The target is the putative HTH-type transcriptional regulator YybR from Actinomycetes.

Target sequence: MSDPVWNVMLATCPSRTSLARVANKWTAMIVIALSDGAARFGAIRDRVGGISAKVLAETLRDLERDGLLTRKAYDEMPPRVEYDLTPLGLTLREPLTALGRWAETHIAEVLAARDEYDRR

Starting minibinder sequence: SLEEDIEYIFQTYTPSQIGEKLADLYEAGGFDDPADFIFDVIEFQKKYGYDEDIVEKILEDFLDEVERR

Structure prediction before any mutation:
Amino acid sequence: MSDPVWNVMLATCPSRTSLARVANKWTAMIVIALSDGAARFGAIRDRVGGISAKVLAETLRDLERDGLLTRKAYDEMPPRVEYDLTPLGLTLREPLTALGRWAETHIAEVLAARDEYDRR
Amino acid sequence: SLEEDIEYIFQTYTPSQIGEKLADLYEAGGFDDPADFIFDVIEFQKKYGYDEDIVEKILEDFLDEVERR
């Protein structure tokens, strides 16, 4: 077999690990926050409301490990590092933005359904 | 070592003061990325069993102070 066929519906397919990564809500928000260019750790934290310092640091490391973002060091005083999407990471901008828009568009309907369920 | 300096800070100061003292340590150490320092504090927290919620508040204070300076 020369070329594997990746299928997220197969329990053993490694594409599931990438799917799980990008299904993480913090990944989606971080990718969206970086869509307009590189940013420092503190700037990302401020843009992604509610993310803890620990979760941000861990998620950035995981995304860097997967090749979705990279760190850019600037030789300044004080020294400065920024995070930026790689070309691979940029391929996630459209699908994750679409998911965010779906959530924003339909949240009132979801909340109404949730409230009705919770009244039972 | 950095671990020993972090331990000293945690043992010496009240929780409301620790964030600022960590920012002092961060600056003195010449770090260029809060993420690397945050990982060191988290490893310290795990190793010594500090409360996760308390450490998270401390890290938020640390980041606020670093951005303020």
């Amino acid at each position: 077999m020369s070329d594997p066929v990746w299928n997220v519906m197969l329990a053993t397919c490694p594409s599931r690990t990438s799917l799980a990564r990008v299904a993480n809500k913090w990944t989606a928000m971080i990718v969206i926050a970086l869509s307009d260019g590189a940013a420092r750790f503190g700037a990302i934290r401020d843009r992604v409301g509610g993310i803890s310092a620990k979760v941000l640091a861990e998620t950035l490391r995981d995304l860097e490990r997967d090749g979705l973002l990279t760190r850019k060091a600037y030789d300044e005083m004080p020294p400065r590092v920024e995070y930026d999407l790689t070309p691979l990471g940029l391929t996630l901008r459209e699908p994750l933005t679409a998911l965010g828009r779906w959530a924003e568009t339909h949240i009132a309907e979801v909340l109404a359904a949730r409230d009705e369920y919770d009244r039972r | 070592s950095l671990e020993e300096d972090i331990e000293y800070i945690f043992q010496t100061y009240t929780p409301s003061q620790i964030g600022e003292k960590l920012a002092d340590l961060y600056e003195a150490g010449g770090f260029d990325d809060p993420a690397d320092f945050i990982f060191d504090v988290i490893e310290f927290q795990k190793k010594y069993g500090y409360d996760e919620d308390i450490v998270e508040k401390i890290l938020e204070d640390f980041l606020d102070e670093v951005e303020r300076r």

All structures and binding effects described here are computed, and only experiments could confirm them.

Problem: The first round changes the binder's F to R at position 39 and I to L at position 42, both in helix 3. F39 rests against target A57, E58 and R61, and I42 against target K54. How does the variant compare with the start?

Solution: It is a poorer predicted binder, with no reliable placement on the target. Arginine may be repelled by target R61, though the two substitutions cannot be judged separately. The start remains the parent, meaning the best design so far.

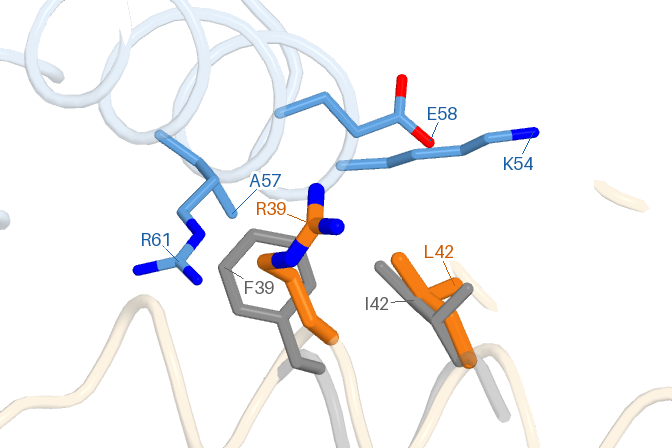
F to R at position 39 and I to L at position 42, with old side chains gray, new ones orange, and target K54, A57, E58 and R61 blue. Dashes in these pictures mark polar contacts in a single prediction; the description keeps to bonds found in a majority of the models.

Problem: In binder helix 4, E56 touches target S52 and A53, hydrogen bonding to the latter's backbone, while D64 forms a salt bridge with target R45. What follows from E to Q at position 56 and D to Y at position 64?

Solution: Computed binding goes down, and the parent stays. The bound arrangement is uncertain, but removing two acids that face a basic surface may weaken the attraction.

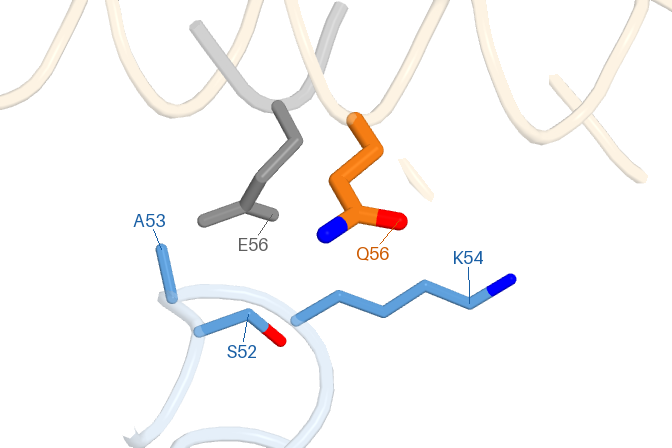
E to Q at position 56, beside target S52, A53 and K54.

Problem: L63, in binder helix 4, lies against target F41 and R45. What does L to E at position 63 do?

Solution: The predicted loss is large, and no dependable complex emerges. Glutamate could in principle pair with R45, but burying a charge beside the F41 ring probably costs more.

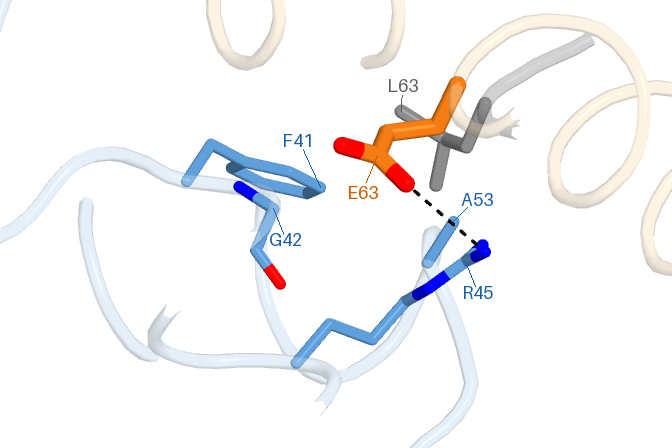
L to E at position 63, with target F41, G42, R45 and A53.

Problem: This round combines D to I at position 32 with E to L at position 56. Binder loop residue D32 touches target P79 and V81, sharing a backbone hydrogen bond with V81, and binder E56 meets target S52 and A53. How does the pair fare?

Solution: Computed binding is about level, so neither is kept. Binder I32 still touches P79 and V81, L56 moves to target K54, and both hydrogen bonds disappear. Nonpolar contact may make up for them.

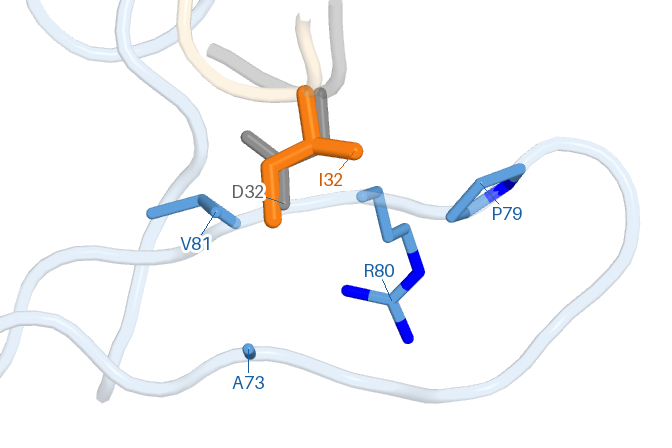
D to I at position 32, near target P79, R80 and V81.

Problem: I38, in binder helix 3, sits against target F41 and A53. What is the effect of I to F at position 38?

Solution: The variant is a far poorer predicted binder and cannot be placed with confidence. The space here is probably too tight for an aromatic ring, however hydrophobic.

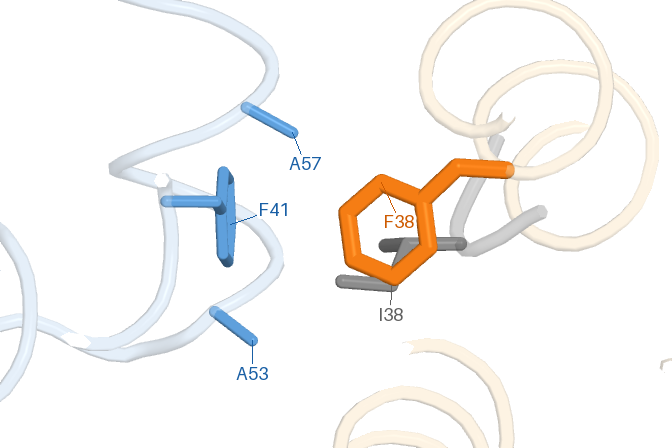
I to F at position 38, with target F41, A53 and A57.

Problem: Binder L63 contacts target F41 and R45. What happens with L to A at position 63?

Solution: Computed binding goes up sharply, and this becomes the parent. A63 touches only R45, but binder A35 and I38 now reach target A57. Binder E60 gains target S52, while E56 loses that contact and its hydrogen bond to target A53. The smaller side chain seems to let both helices settle more snugly.

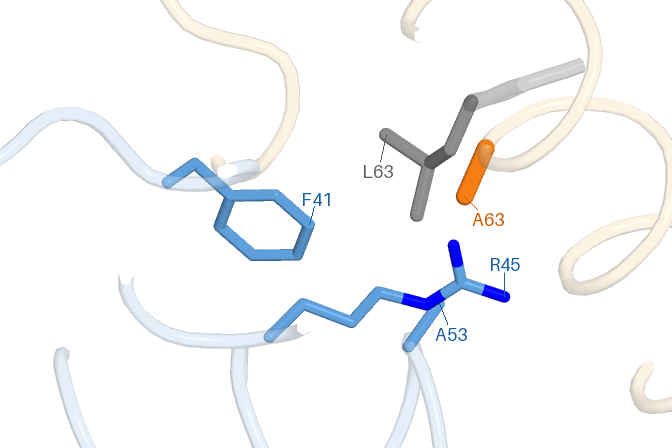
L to A at position 63, beside target F41, R45 and A53.

Problem: In binder helix 3, P34 touches target F41, and I38 touches target F41, A53 and A57. How do P to Y at position 34 and I to R at position 38 fare?

Solution: They bring a large predicted loss, with no trustworthy bound structure. Arginine probably fits badly in this nonpolar patch, and the bulky tyrosine may add to the cost.

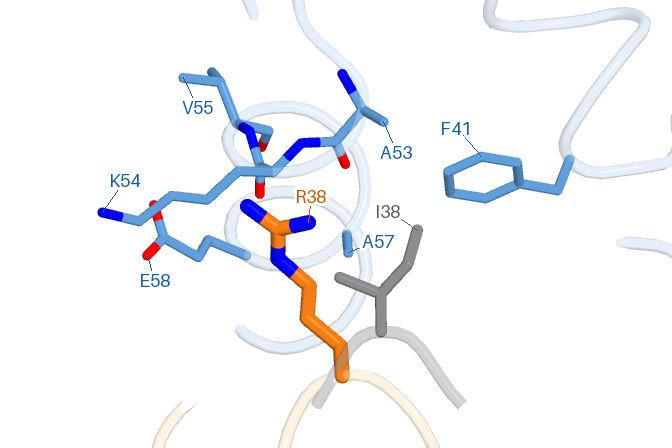
I to R at position 38, laid onto the parent's pose near target F41, A53 and A57.

Problem: Next come D to V at position 32 and F to L at position 39. Binder D32 lies on target P79 and V81, and F39 on target A57, E58 and R61. What is the result?

Solution: This is a better predicted binder, and both substitutions pass into the parent. The new residues keep the same partners, although binder D33 stops packing against target Y83 and binder E52 loses a salt bridge to target K54. Valine may better match its nonpolar neighbours, or leucine may fit the target helix more easily.

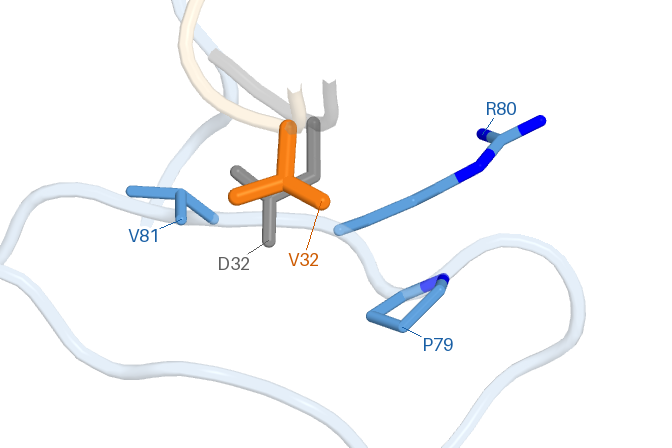
D to V at position 32, with target P79, R80 and V81.

Problem: E52, in binder helix 4, now has no lasting contact with the target. What does E to I at position 52 change?

Solution: Predicted binding holds about steady, and the parent is retained. Binder I52 and E56 both pick up contact with target K54, apparently too peripheral to matter much.

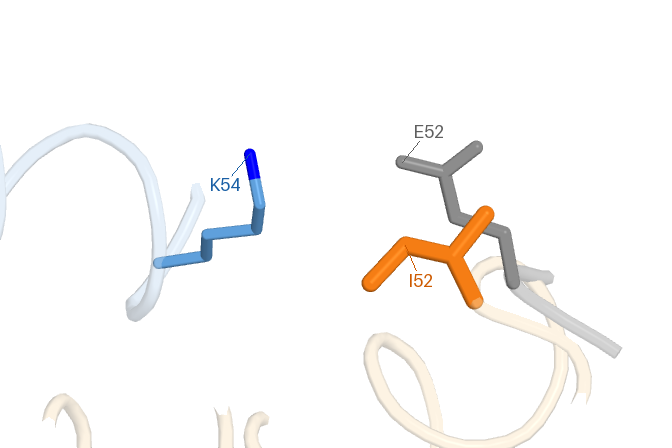
E to I at position 52, next to target K54.

Problem: Binder I38 nestles among target F41, A53 and A57. How does I to M at position 38 compare?

Solution: Computed binding falls steeply. M38 keeps F41 and A53 but loses A57, while binder E60 gains packing against A53. Together with the phenylalanine result, this suggests that the site selects for isoleucine's compact, branched shape.

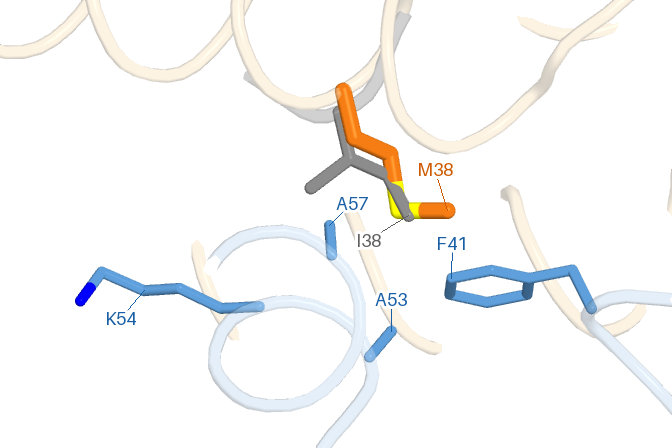
I to M at position 38, among target F41, A53, K54 and A57.

Problem: Binder loop residue D33 forms salt bridges with target R61 and R71, touches V81 and hydrogen bonds to Y83. Binder E52 has no stable partner. What follows from D to L at position 33 and E to W at position 52?

Solution: A much poorer predicted binder results, its position on the target unresolved. Leucine cannot replace aspartate's polar interactions, which is the likelier cause, though tryptophan is not tested alone.

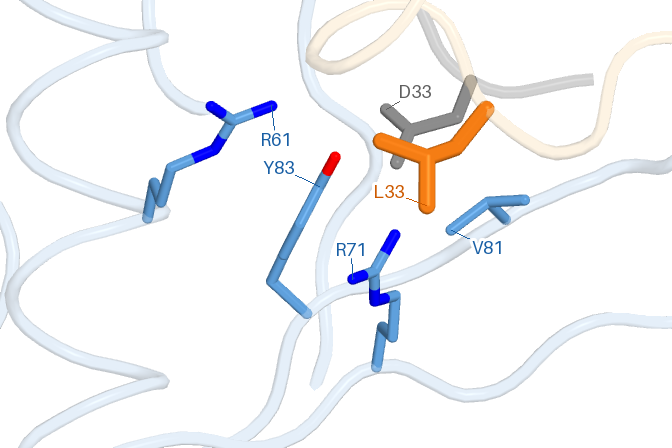
D to L at position 33, with target R61, R71, V81 and Y83.

Problem: This round makes V to W at position 32 and A to E at position 35. Binder V32 contacts target P79 and V81, and A35, in helix 3, contacts target F41 and A57. How does it turn out?

Solution: The predicted loss is large. W32 keeps its partners, while E35 leaves F41, forms salt bridges with target R61 and R71 and hydrogen bonds to Y83. It also sits close to target E64, so repulsion and charge burial may outweigh the new bonds. Tryptophan's bulk could contribute too.

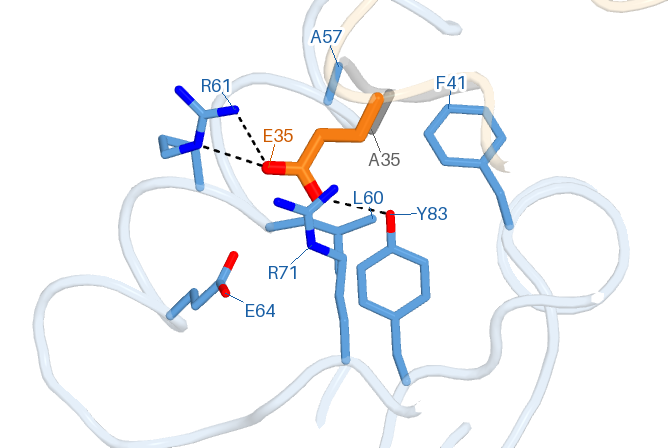
A to E at position 35, near target F41, R61, E64, R71 and Y83.

Problem: Binder D33 and D36, the latter in helix 3, each pair with target R61 and R71. What do D to V at position 33 and D to Y at position 36 do?

Solution: Computed binding drops greatly, and the complex is poorly defined. The two arginines are presumably left without their acidic partners on the binder.

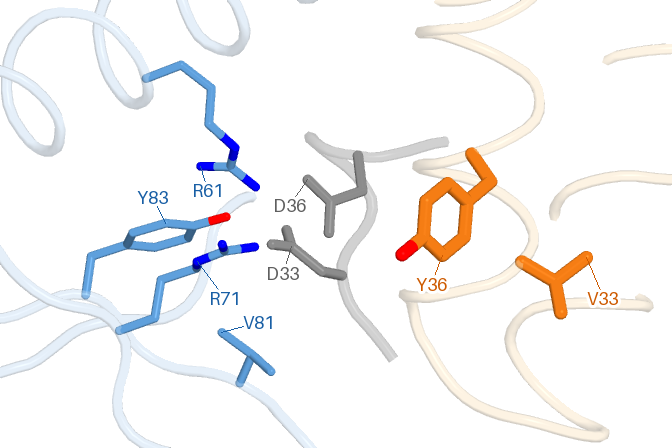
D to V at position 33 and D to Y at position 36, laid onto the parent's pose by target R61, R71, V81 and Y83.

Problem: G29, in binder helix 2, makes no consistent target contact. Binder E60 has a salt bridge and a backbone hydrogen bond to target R45, touches S52 and bonds to the A53 backbone. How do G to R at position 29 and E to D at position 60 fare?

Solution: They give a predicted gain and are both carried forward. R29 stays free of steady contact and D60 keeps the same interactions, while binder D33 packs against target Y83 again and binder E56 meets target K54. The shorter acid may draw the surfaces together, or replacing glycine may steady helix 2.

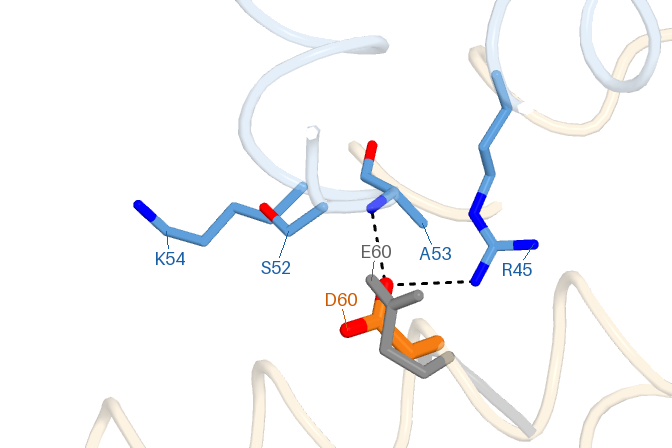
E to D at position 60, with target R45, S52, A53 and K54.

Problem: Binder I38 touches target F41, A53 and A57. E67, in binder helix 4, pairs with target R40 and lies on G42. What comes of I to P at position 38 and E to S at position 67?

Solution: This is a far poorer predicted binder, lacking a convincing bound structure. Proline probably distorts helix 3 as well as removing isoleucine's packing, while serine's share is unknown.

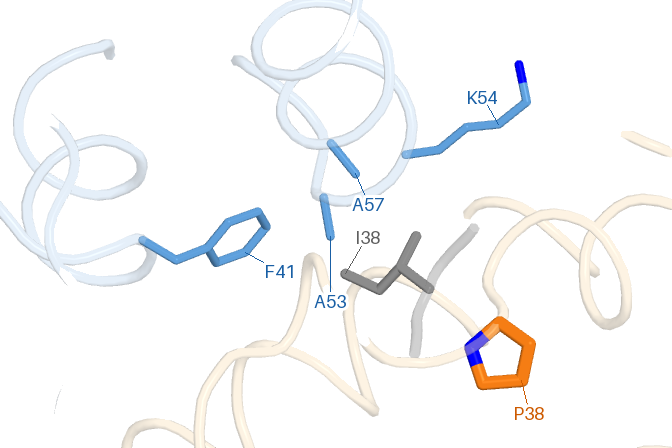
I to P at position 38, laid onto the parent's pose beside target F41, A53, K54 and A57.

Problem: Binder A35 meets target F41 and A57, and binder E67 meets target R40 and G42. What if A to Y at position 35 accompanies E to S at position 67?

Solution: Computed binding is essentially unchanged, and the parent stays. Y35 keeps alanine's partners and adds target L60, R61, R71 and Y83, plus a hydrogen bond to target E64. S67 disengages, binder L39 loses target E58, and binder D60 loses its backbone bond to target R45. The gains and losses may cancel.

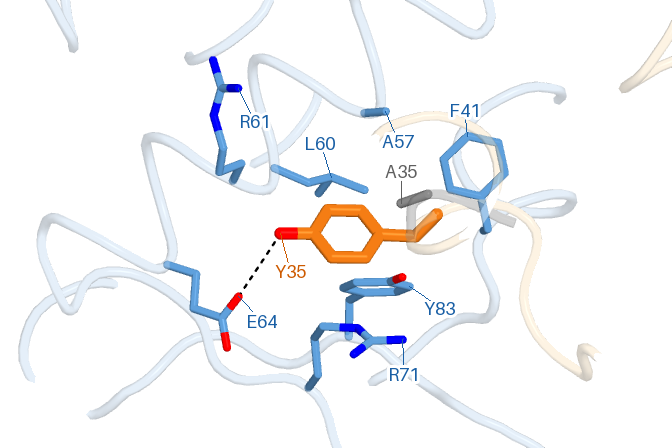
A to Y at position 35, among target F41, A57, L60, R61, E64, R71 and Y83.

Problem: Binder L39 lies along target A57, E58 and R61, and binder E67 reaches target R40 and G42. What is the effect of L to D at position 39 with E to D at position 67?

Solution: Computed binding goes down. D39 trades its packing for a salt bridge with R61, and D67 switches to target R45, close to the like charge of target D46. Lost packing, repulsion or both could be responsible.

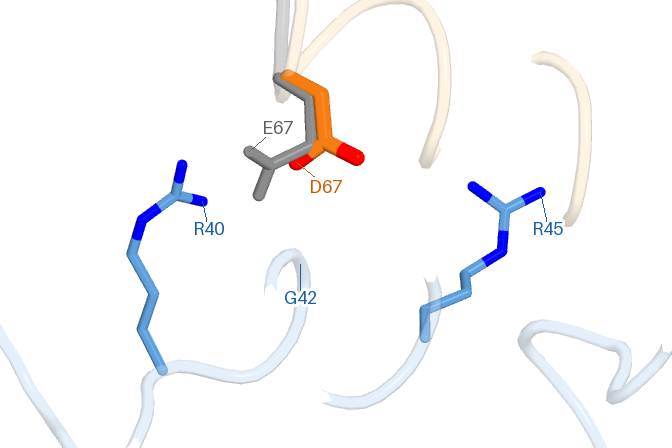
E to D at position 67, near target R40, G42 and R45.

Problem: Binder D60 pairs with target R45 and also engages S52 and the A53 backbone. What does D to N at position 60 do?

Solution: There is no clear predicted gain or loss, so the parent stands. N60 keeps S52 and the A53 hydrogen bond but loses both links to R45, and binder E56 leaves target K54. The charge seems dispensable, perhaps because binder D64 also pairs with R45.

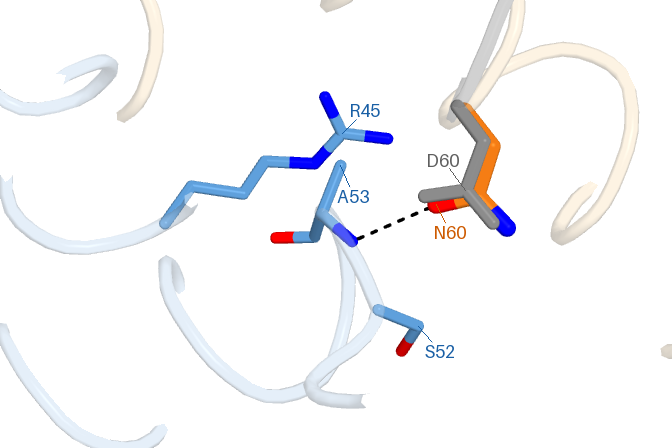
D to N at position 60, with target R45, S52 and A53.

The best design overall is a far better predicted binder than the start. It carries G to R at position 29, D to V at position 32, F to L at position 39, E to D at position 60 and L to A at position 63.

Final sequence: SLEEDIEYIFQTYTPSQIGEKLADLYEARGFVDPADFILDVIEFQKKYGYDEDIVEKILDDFADEVERR

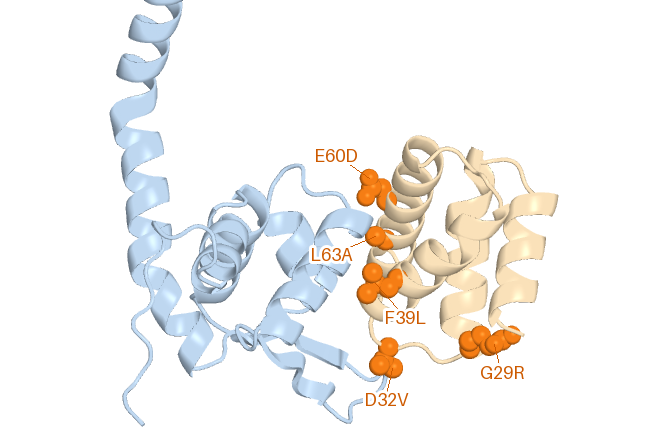
The whole final complex, with the target pale blue, the binder pale orange and the side chains that differ from the start as orange spheres.

The predictions favor a closely fitted nonpolar core, with binder P34, A35 and I38 covering the patch formed by target F41, A53 and A57. Isoleucine is preferred over everything tried at position 38, and a small alanine at position 63. Binder V32, L39 and I42 extend the packing to target P79, V81 and the helix running through K54 and R61.

Around this core, they favor acids facing the target's arginines: binder D33 and D36 for R61 and R71, D64 for R45, and E67 for R40, although the evidence comes from paired substitutions. Binder position 60 takes a short hydrogen-bonding side chain, charged or neutral. The predictions argue against bulk or proline at position 38, charge at positions 35, 38, 39 or 63, and replacing the acids at positions 33 and 36 with hydrophobic residues.